# Fitting a minibinder to a Flavobacteriales protein

A tryptophan, set beside a proline in a loop, marks the site studied here. It belongs to our target, a probable glutathione S-transferase-related transmembrane protein from Flavobacteriales. The binder is a 64-residue minibinder that meets the site with two helices.

Target sequence: MIKNTVMATEIVFNKDYDSAGIFVMKVLDADIPTVWAHFSQAQLLDLWWAPKPWKCETLHLDFREGGSWTYAMIGPENDRQFAGATYHEINLNRSFDWTDYFTDENGNKDTRMPTVKWLFGFTGVEEGTKLTINIHFNSEEEMKQLVEMGFEQGFKQGLNQLEELLRQKDSRL

Starting binder: MLTKDQIEFLKELEKKAEKSEKGGEKYVEEYGDDDSEEVIQVIEAYPFQYNLYEKAIEYVINNS

The two are predicted to dock like this:
């Protein structure tokens, strides 16, 4: 295989409506501390989290248990959608979980919109880091609503952007 | 039963959905023949954004 050829790896994206959950898996060609940094540092999150042509702009990141991440998603009309997450458990270089939510521009949680729980796992494998994500919705109905919004396509695009970002860093001297 | 705050929120979401639809129509009219990855991503972003606002409206109504 030609090392400099851009190849997207397969993303496992398994929906289970009975448990109101989604399982995501992708193998990334970078070591765990590098992949971890792209979930724990604002400057790195901003490079990949938003599926293009959307942009992610972190407003505040406190990556610790009880801390939060607040950011804007900026669309092609320069309209802003604000969101955030509260970190619950963080096991350095192994896993972390959060509850995400929509916010106003000041980071205050918008209780008129749903919340979702995410558990991220990082495991070393021969080809790099196996990223696993377990996403849990408050109900089967809310899961259906979010899937109908196009979540799967958008998030897969984000993960492919992360893969490309990691490959570009690896090819720079 | 919708509160005043929820009604104003729904109006904002409807306005954003309409802006996304009109923006997408204008973009396709200008760039619809361009096969580049960047243009295709923008074309696809408008219906995604429209659907996101429409589903948010449904959520607010169903959980009010």
């Amino acid at each position: 295989m030609i090392k400099n050829t851009v190849m997207a790896t397969e993303i496992v994206f398994n929906k289970d409506y009975d448990s109101a959950g989604i399982f995501v898996m992708k193998v990334l060609d970078a070591d765990i501390p590098t992949v971890w940094a792209h979930f724990s540092q604002a400057q790195l999150l901003d490079l990949w989290w938003a599926p293009k042509p959307w942009k992610c702009e972190t407003l505040h990141l406190d990556f610790r248990e009880g801390g939060s991440w607040t950011y804007a998603m900026i669309g092609p009309e320069n309209d802003r959608q604000f969101a955030g997450a509260t970190y619950h458990e963080i096991n350095l270089n192994r896993s972390f979980d959060w509850t995400d939510y929509f916010t106003d521009e000041n980071g205050n949680k918008d209780t008129r919109m749903p919340t979702v729980k995410w558990l991220f796992g990082f495991t070393g494998v021969e080809e790099g880091t196996k990223l696993t994500i377990n996403i849990h919705f408050n109900s089967e109905e809310e899961m259906k609503q979010l899937v109908e919004m196009g979540f799967e396509q958008g998030f897969k695009q984000g993960l492919n952007q992360l893969e490309e970002l990691l490959r570009q860093k690896d090819s720079r001297l | 039963m919708l509160t005043k705050d929820q009604i104003e929120f729904l109006k904002e979401l409807e306005k954003k959905a309409e802006k996304s639809e009109k923006g997408g129509e204008k973009y396709v009219e200008e760039y619809g023949d361009d096969d580049s990855e960047e243009v295709i991503q923008v074309i696809e972003a408008y219906p995604f954004q429209y659907n996101l606002y429409e589903k948010a409206i449904e959520y607010v109504i169903n959980n009010s």

The structures and outcomes below all come from computational models, and none has been tested in an experiment. Each mutant is made from the running best, initially the starting binder, and is compared with it. Substitutions are always in the binder.

## 1. A45L and Y53E

Is the mutant carrying A45L and Y53E, both in helix 2, predicted to strengthen or weaken binding to the target?

Prediction: It weakens binding greatly.

In the starting binder, the small A45 rests against the target's P53 and W54, while Y53 donates a hydrogen bond to the target's D79. The mutant cannot be placed reliably on the target. Leucine may crowd the loop, and glutamate may repel D79, but their effects cannot be separated here.

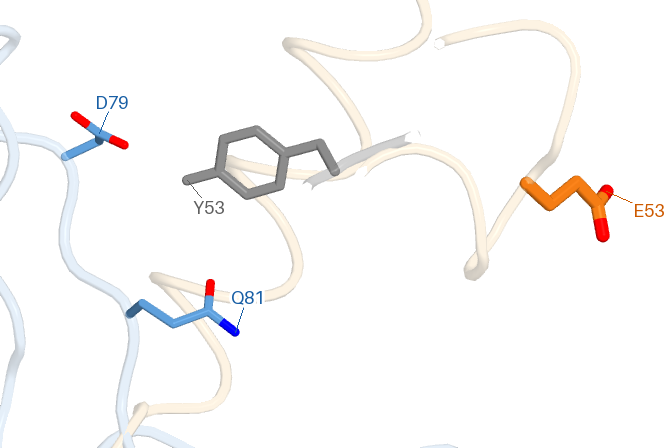
Y53E, overlaid on the earlier design's pose near target D79 and Q81, with the old side chain gray, the new one orange and target residues blue. Only one of the repeated predictions is pictured each time, with dashes for its possible hydrogen bonds; the text counts only contacts that most of the models share.

## 2. F9D

Could F9D, in helix 1, give the binder a tighter hold on the target?

Prediction: No, a far looser hold.

The F9 ring lies against the target's R112 and M113, whose long side chains offer nonpolar surface. With aspartate, no dependable binding arrangement emerges. A negative charge might seem a good partner for arginine, but it probably cannot replace the ring's packing.

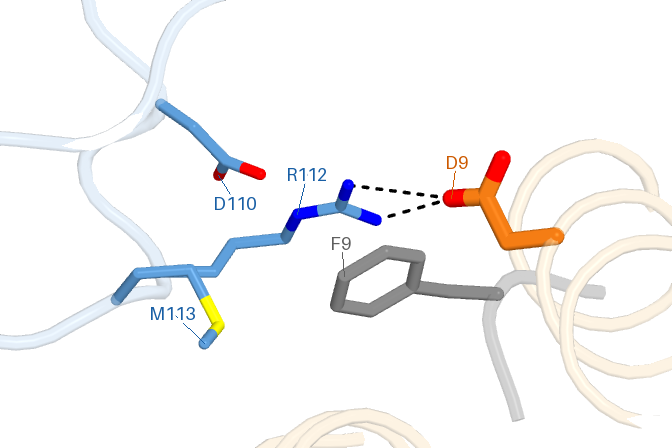
F9D beside target D110, R112 and M113.

## 3. D5E

Assume D5E is introduced in helix 1. Is binding to the target predicted to drop?

Prediction: Yes, it drops.

D5 forms a salt bridge with the target's R112, whereas E5 makes no lasting contact. The charge is the same, so the extra methylene group probably leaves the carboxylate too mobile or badly placed.

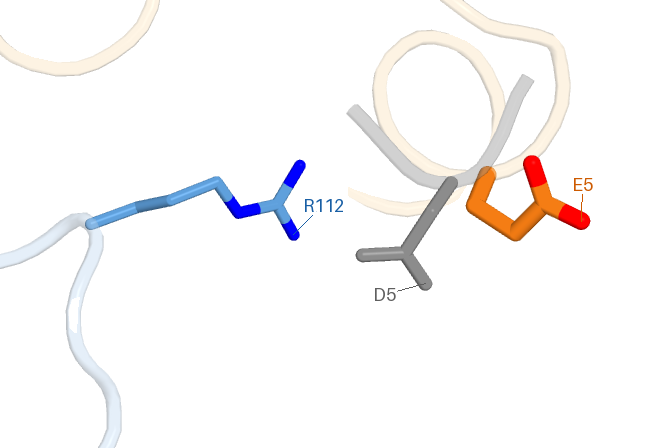
D5E beside target R112.

## 4. V42M

If V42M were made in helix 2, would binding to the target suffer?

Prediction: No, binding is expected to improve.

Valine reaches only the target's P53. The longer, flexible methionine keeps that contact and extends to the target's P76, plausibly burying more of the nonpolar proline rings. V42M is carried forward in the new running best.

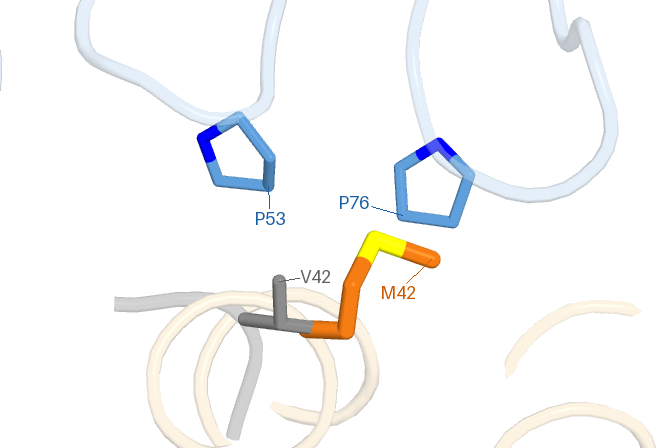
V42M with target P53 and P76.

## 5. Q49M

True or false: relative to the running best, Q49M in helix 2 would favor binding to the target.

Prediction: False; it strongly disfavors binding.

Q49 sits against the target's W54 and D79. Methionine keeps W54 but trades D79 for P76, and binder K19 gains contact with the target's E77. The likely cost is the loss of a polar amide suited to a spot bordered by an aspartate. Q49 stays.

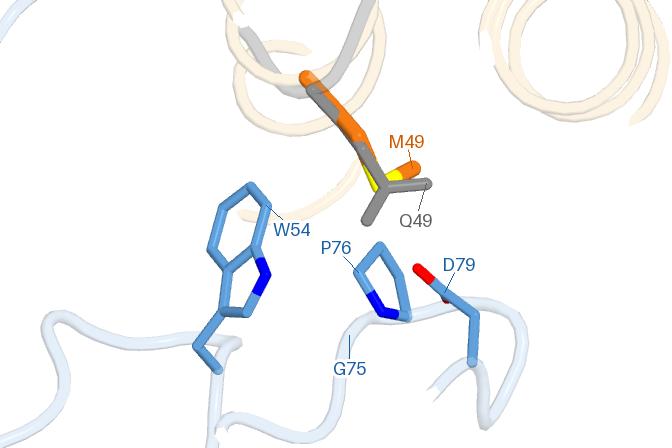
Q49M among target W54, G75, P76 and D79.

## 6. G23H

Should G23H, in helix 1, be avoided?

Prediction: Yes, modelled binding drops sharply.

G23 only grazes the target's E77, while histidine both leans on it and forms a hydrogen bond with it. These added contacts do not explain the loss. One possibility is that the binder needs glycine's small size or backbone freedom here.

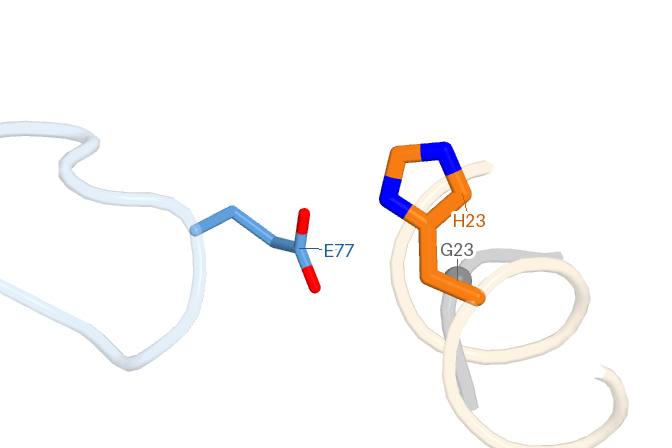
G23H next to target E77.

## 7. K16W

Is K16W, in helix 1, predicted to strengthen or weaken binding?

Prediction: It weakens binding by a wide margin.

K16 lies just within reach of the target's D79 and R80, and the tryptophan mutant finds no convincing position on the target. Even with so little direct contact, a flexible positive side chain may suit the neighborhood of D79 much better than a bulky neutral ring.

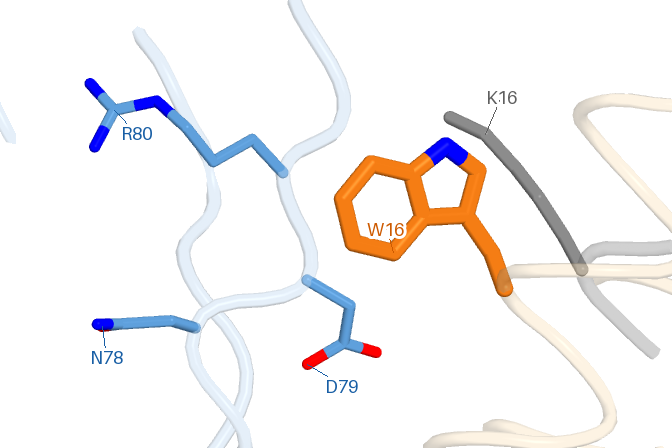
K16W near target N78, D79 and R80.

## 8. Y59R

Could Y59R, in helix 2, tighten the binder's hold?

Prediction: No, the hold becomes much looser.

Y59 does two jobs: its ring covers the target's M113, P114 and E142, and it forms a hydrogen bond with E142. Arginine could in principle pair with that glutamate, yet the mutant's placement is uncertain. The broad aromatic surface seems to matter more than a complementary charge.

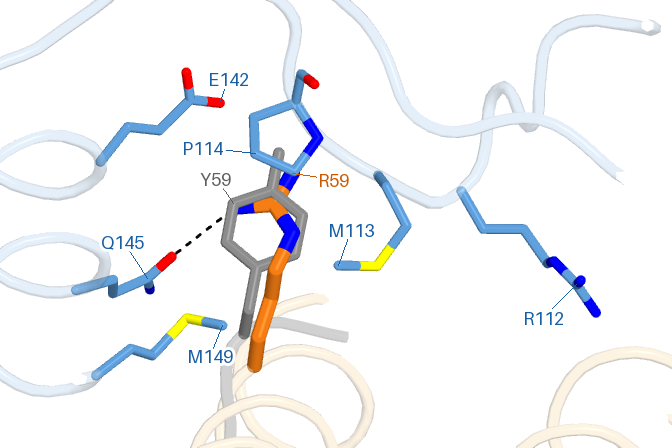
Y59R with nearby target residues, including M113, P114 and E142.

## 9. A45Y

Assume A45Y is introduced in helix 2. Is binding predicted to drop?

Prediction: Yes, and steeply.

In the running best, A45 nestles among the target's P53, W54 and P76. Tyrosine keeps those contacts and adds a hydrogen bond to the target's D79. However, binder Y46 loses its contact with P76, and binder Y53 loses its own bond to D79. The larger ring apparently gains its place by displacing its neighbors.

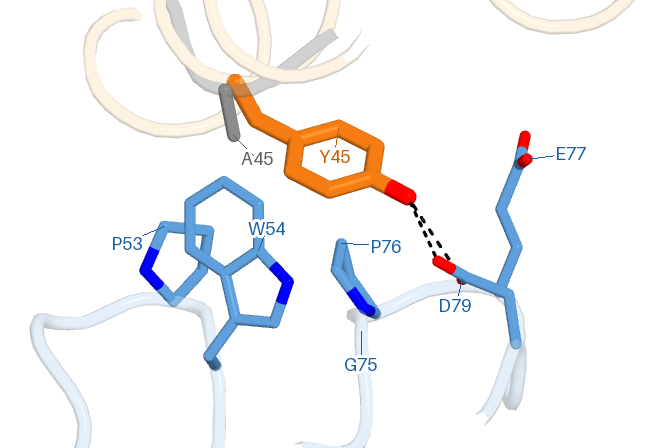
A45Y with surrounding target residues, including P53, W54, P76 and D79.

## 10. L10I

If L10I were made in helix 1, would binding suffer?

Prediction: No, computed binding improves.

Neither leucine nor isoleucine touches the target consistently, so the contacts offer no explanation. The different branching may adjust packing within the binder, next to F9. L10I joins V42M in the running best.

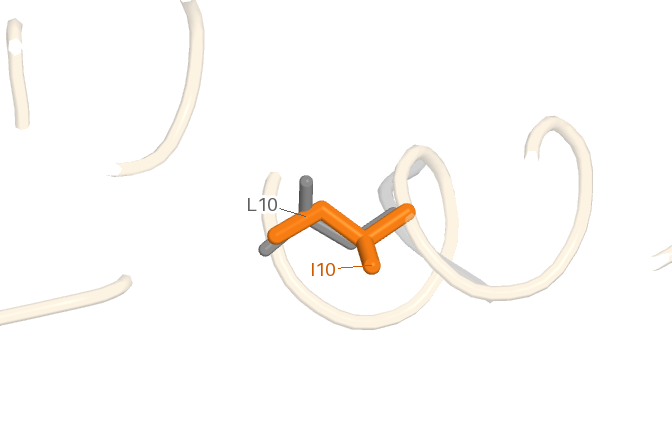
L10I, with no target residue close enough to be drawn.

## 11. F9Q and M42I

True or false: F9Q in helix 1, together with M42I in helix 2, would favor binding.

Prediction: False; the pair disfavors binding.

Q9 stays against the target's R112 and forms hydrogen bonds with it and D110, but gives up M113. I42 keeps the target's P53 and loses P76.

Elsewhere, binder D5 swaps its salt bridge to target R112 for a backbone hydrogen bond, and binder Q49 gains a hydrogen bond to target W54. Binder Y46 loses its bond to target E77, and binder A56 parts from target M113. The new polar contacts apparently fail to repay these losses, though neither substitution can be blamed alone.

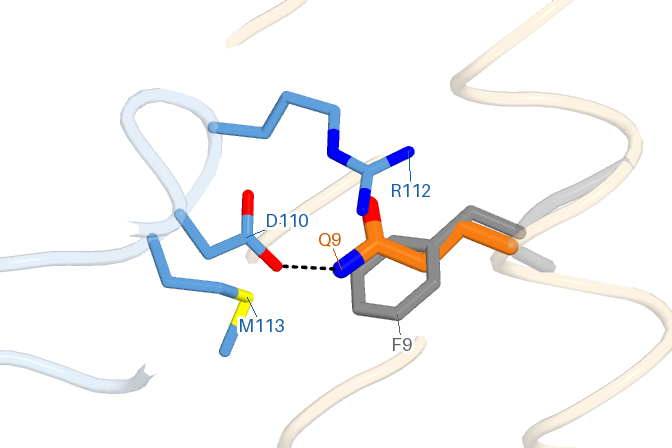
F9Q beside target D110, R112 and M113.

## 12. L52Y and Y59W

Should the helix 2 combination of L52Y and Y59W be avoided?

Prediction: Yes, expected binding falls.

L52 merely brushes the target's Q81, whereas tyrosine forms a hydrogen bond with it and also meets F102 and M149. W59 keeps the old ring's packing partners and adds the target's Q145, but its hydrogen bond goes to the backbone of target R112 instead of E142.

Binder F48 gains the target's Q153, while binder A56 loses M113. The added contacts do not account for the decline; crowding or the missing E142 bond may contribute.

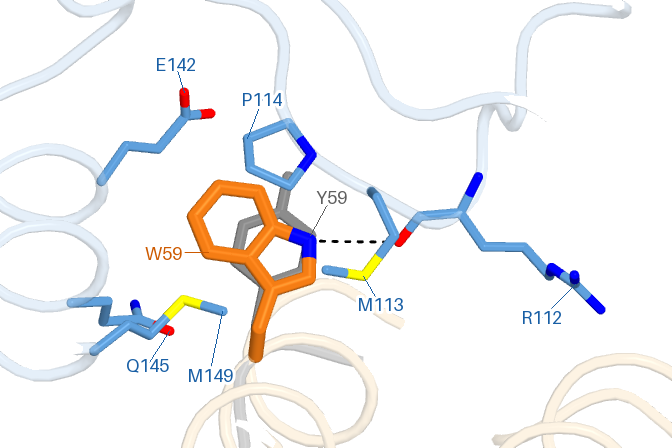
Y59W with nearby target residues, including R112, M113, P114, E142 and Q145.

## 13. F48Q and A56M

Is the mutant with F48Q and A56M, both in helix 2, predicted to strengthen or weaken binding?

Prediction: It strengthens binding.

A56 touches only the target's M113, while methionine spans a hydrophobic patch formed by F102, M113 and M149. Q48 keeps phenylalanine's contact with the target's W54 but lets go of G150. Binder Q49 also gains a hydrogen bond to the backbone of target P76, and binder Y59 reaches target Q145.

Filling the patch is a plausible cause, but neither substitution is tested alone. Both enter the running best.

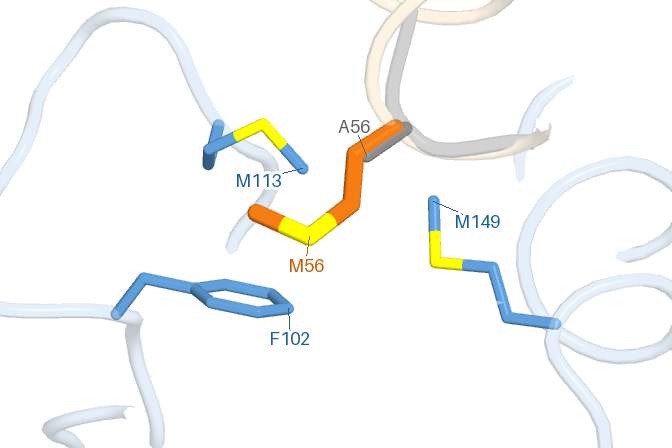
A56M with target F102, M113 and M149.

## 14. N51T

Could N51T, in helix 2, give the binder a tighter hold?

Prediction: No, the hold stays similar.

N51 donates a hydrogen bond to the backbone of the target's E148, which the shorter threonine hardly reaches. That bond seems to be worth little, perhaps because water can take its place. The running best keeps N51.

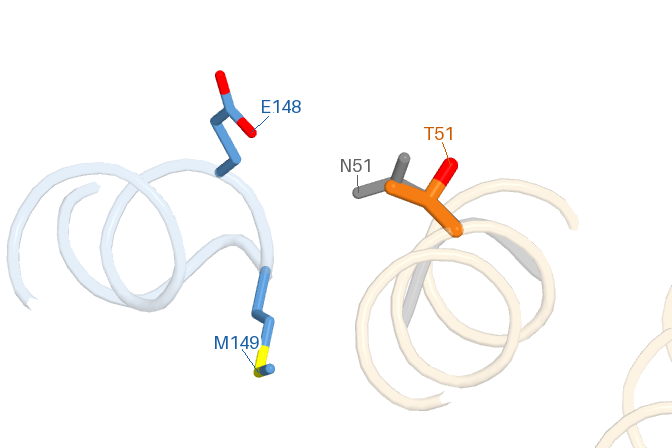
N51T near target E148 and M149.

## 15. Q41M

Assume Q41M is introduced in helix 2. Is binding predicted to drop?

Prediction: No, it stays about level.

Q41 skims the target's K52, P53 and Q157. Methionine settles more closely against K52 and P53, but may bury too little extra surface to matter. The substitution is not carried forward.

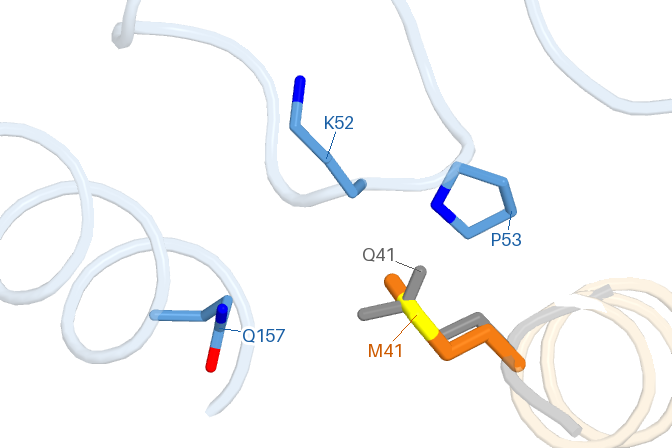
Q41M near target K52, P53 and Q157.

## 16. F9R and L52W

If F9R in helix 1 and L52W in helix 2 were made together, would binding suffer?

Prediction: Yes, binding is expected to suffer badly.

In the running best, F9 lies on the target's R112 and M113, and L52 now rests on the target's M149. The mutant has no trustworthy bound structure. R9 may repel R112, and tryptophan may be too large for binder position 52; either or both could be responsible.

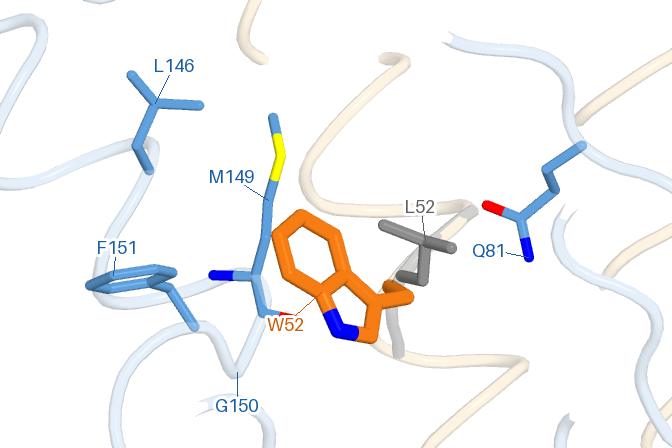
L52W, overlaid on the earlier design's pose, near target residues including Q81, M149 and F151.

## 17. L52A

True or false: relative to the running best, L52A in helix 2 would favor binding.

Prediction: False; binding is essentially unaffected.

Alanine gives up most of leucine's contact with the target's M149. That contact appears dispensable, possibly because binder K55 and M56 also cover M149. The running best keeps L52.

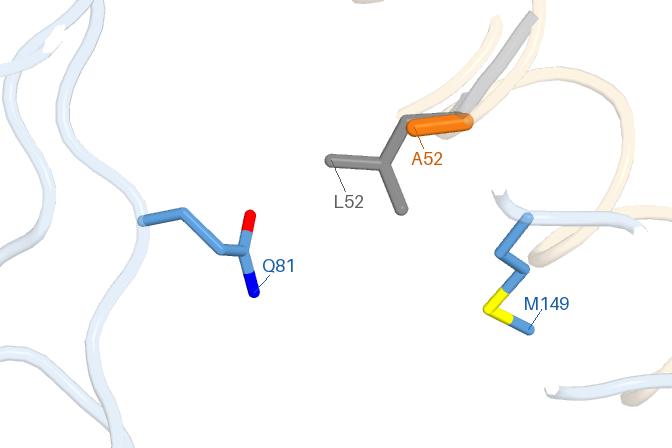
L52A near target Q81 and M149.

## The overall best design

The overall best carries L10I, V42M, F48Q and A56M, and is predicted to bind far better than the starting binder, with a confidently modelled interface.

Final sequence: MLTKDQIEFIKELEKKAEKSEKGGEKYVEEYGDDDSEEVIQMIEAYPQQYNLYEKMIEYVINNS

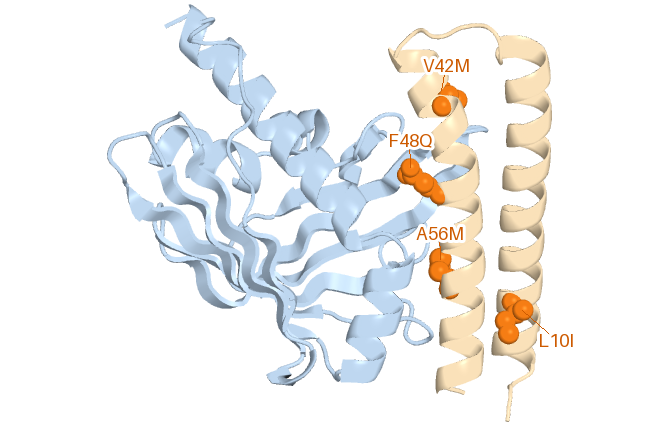
The whole final complex, with the target pale blue, the binder pale orange and side chains that differ from the start shown as orange spheres.

## What this target wants from a binder

Around the target's P53, W54 and P76, the predictions favor a long, flexible methionine at binder position 42, a small alanine at 45 and a polar glutamine at 49. Nearby, binder Y46 and Y53 supply hydrogen bonds to the target's E77 and D79, and in the final model binder K16 forms a salt bridge with D79.

Around the target's R112 and M113, they favor a short aspartate at binder position 5, a phenylalanine at 9 and a tyrosine at 59 that also bonds to the target's E142. Methionine at 56, covering the target's F102, M113 and M149, is favored in combination with glutamine at 48. Away from the interface, isoleucine is preferred to leucine at 10, while binder positions 41, 51 and 52 tolerate the single substitutions tried.

The predictions argue against placing large rings at binder positions 16, 23 or 45, and against exchanging the aromatics at 9 or 59 for charged side chains. They also caution against judging a substitution by its new hydrogen bonds: several mutants gain one and still lose predicted affinity, so check what the old side chain and its neighbors give up.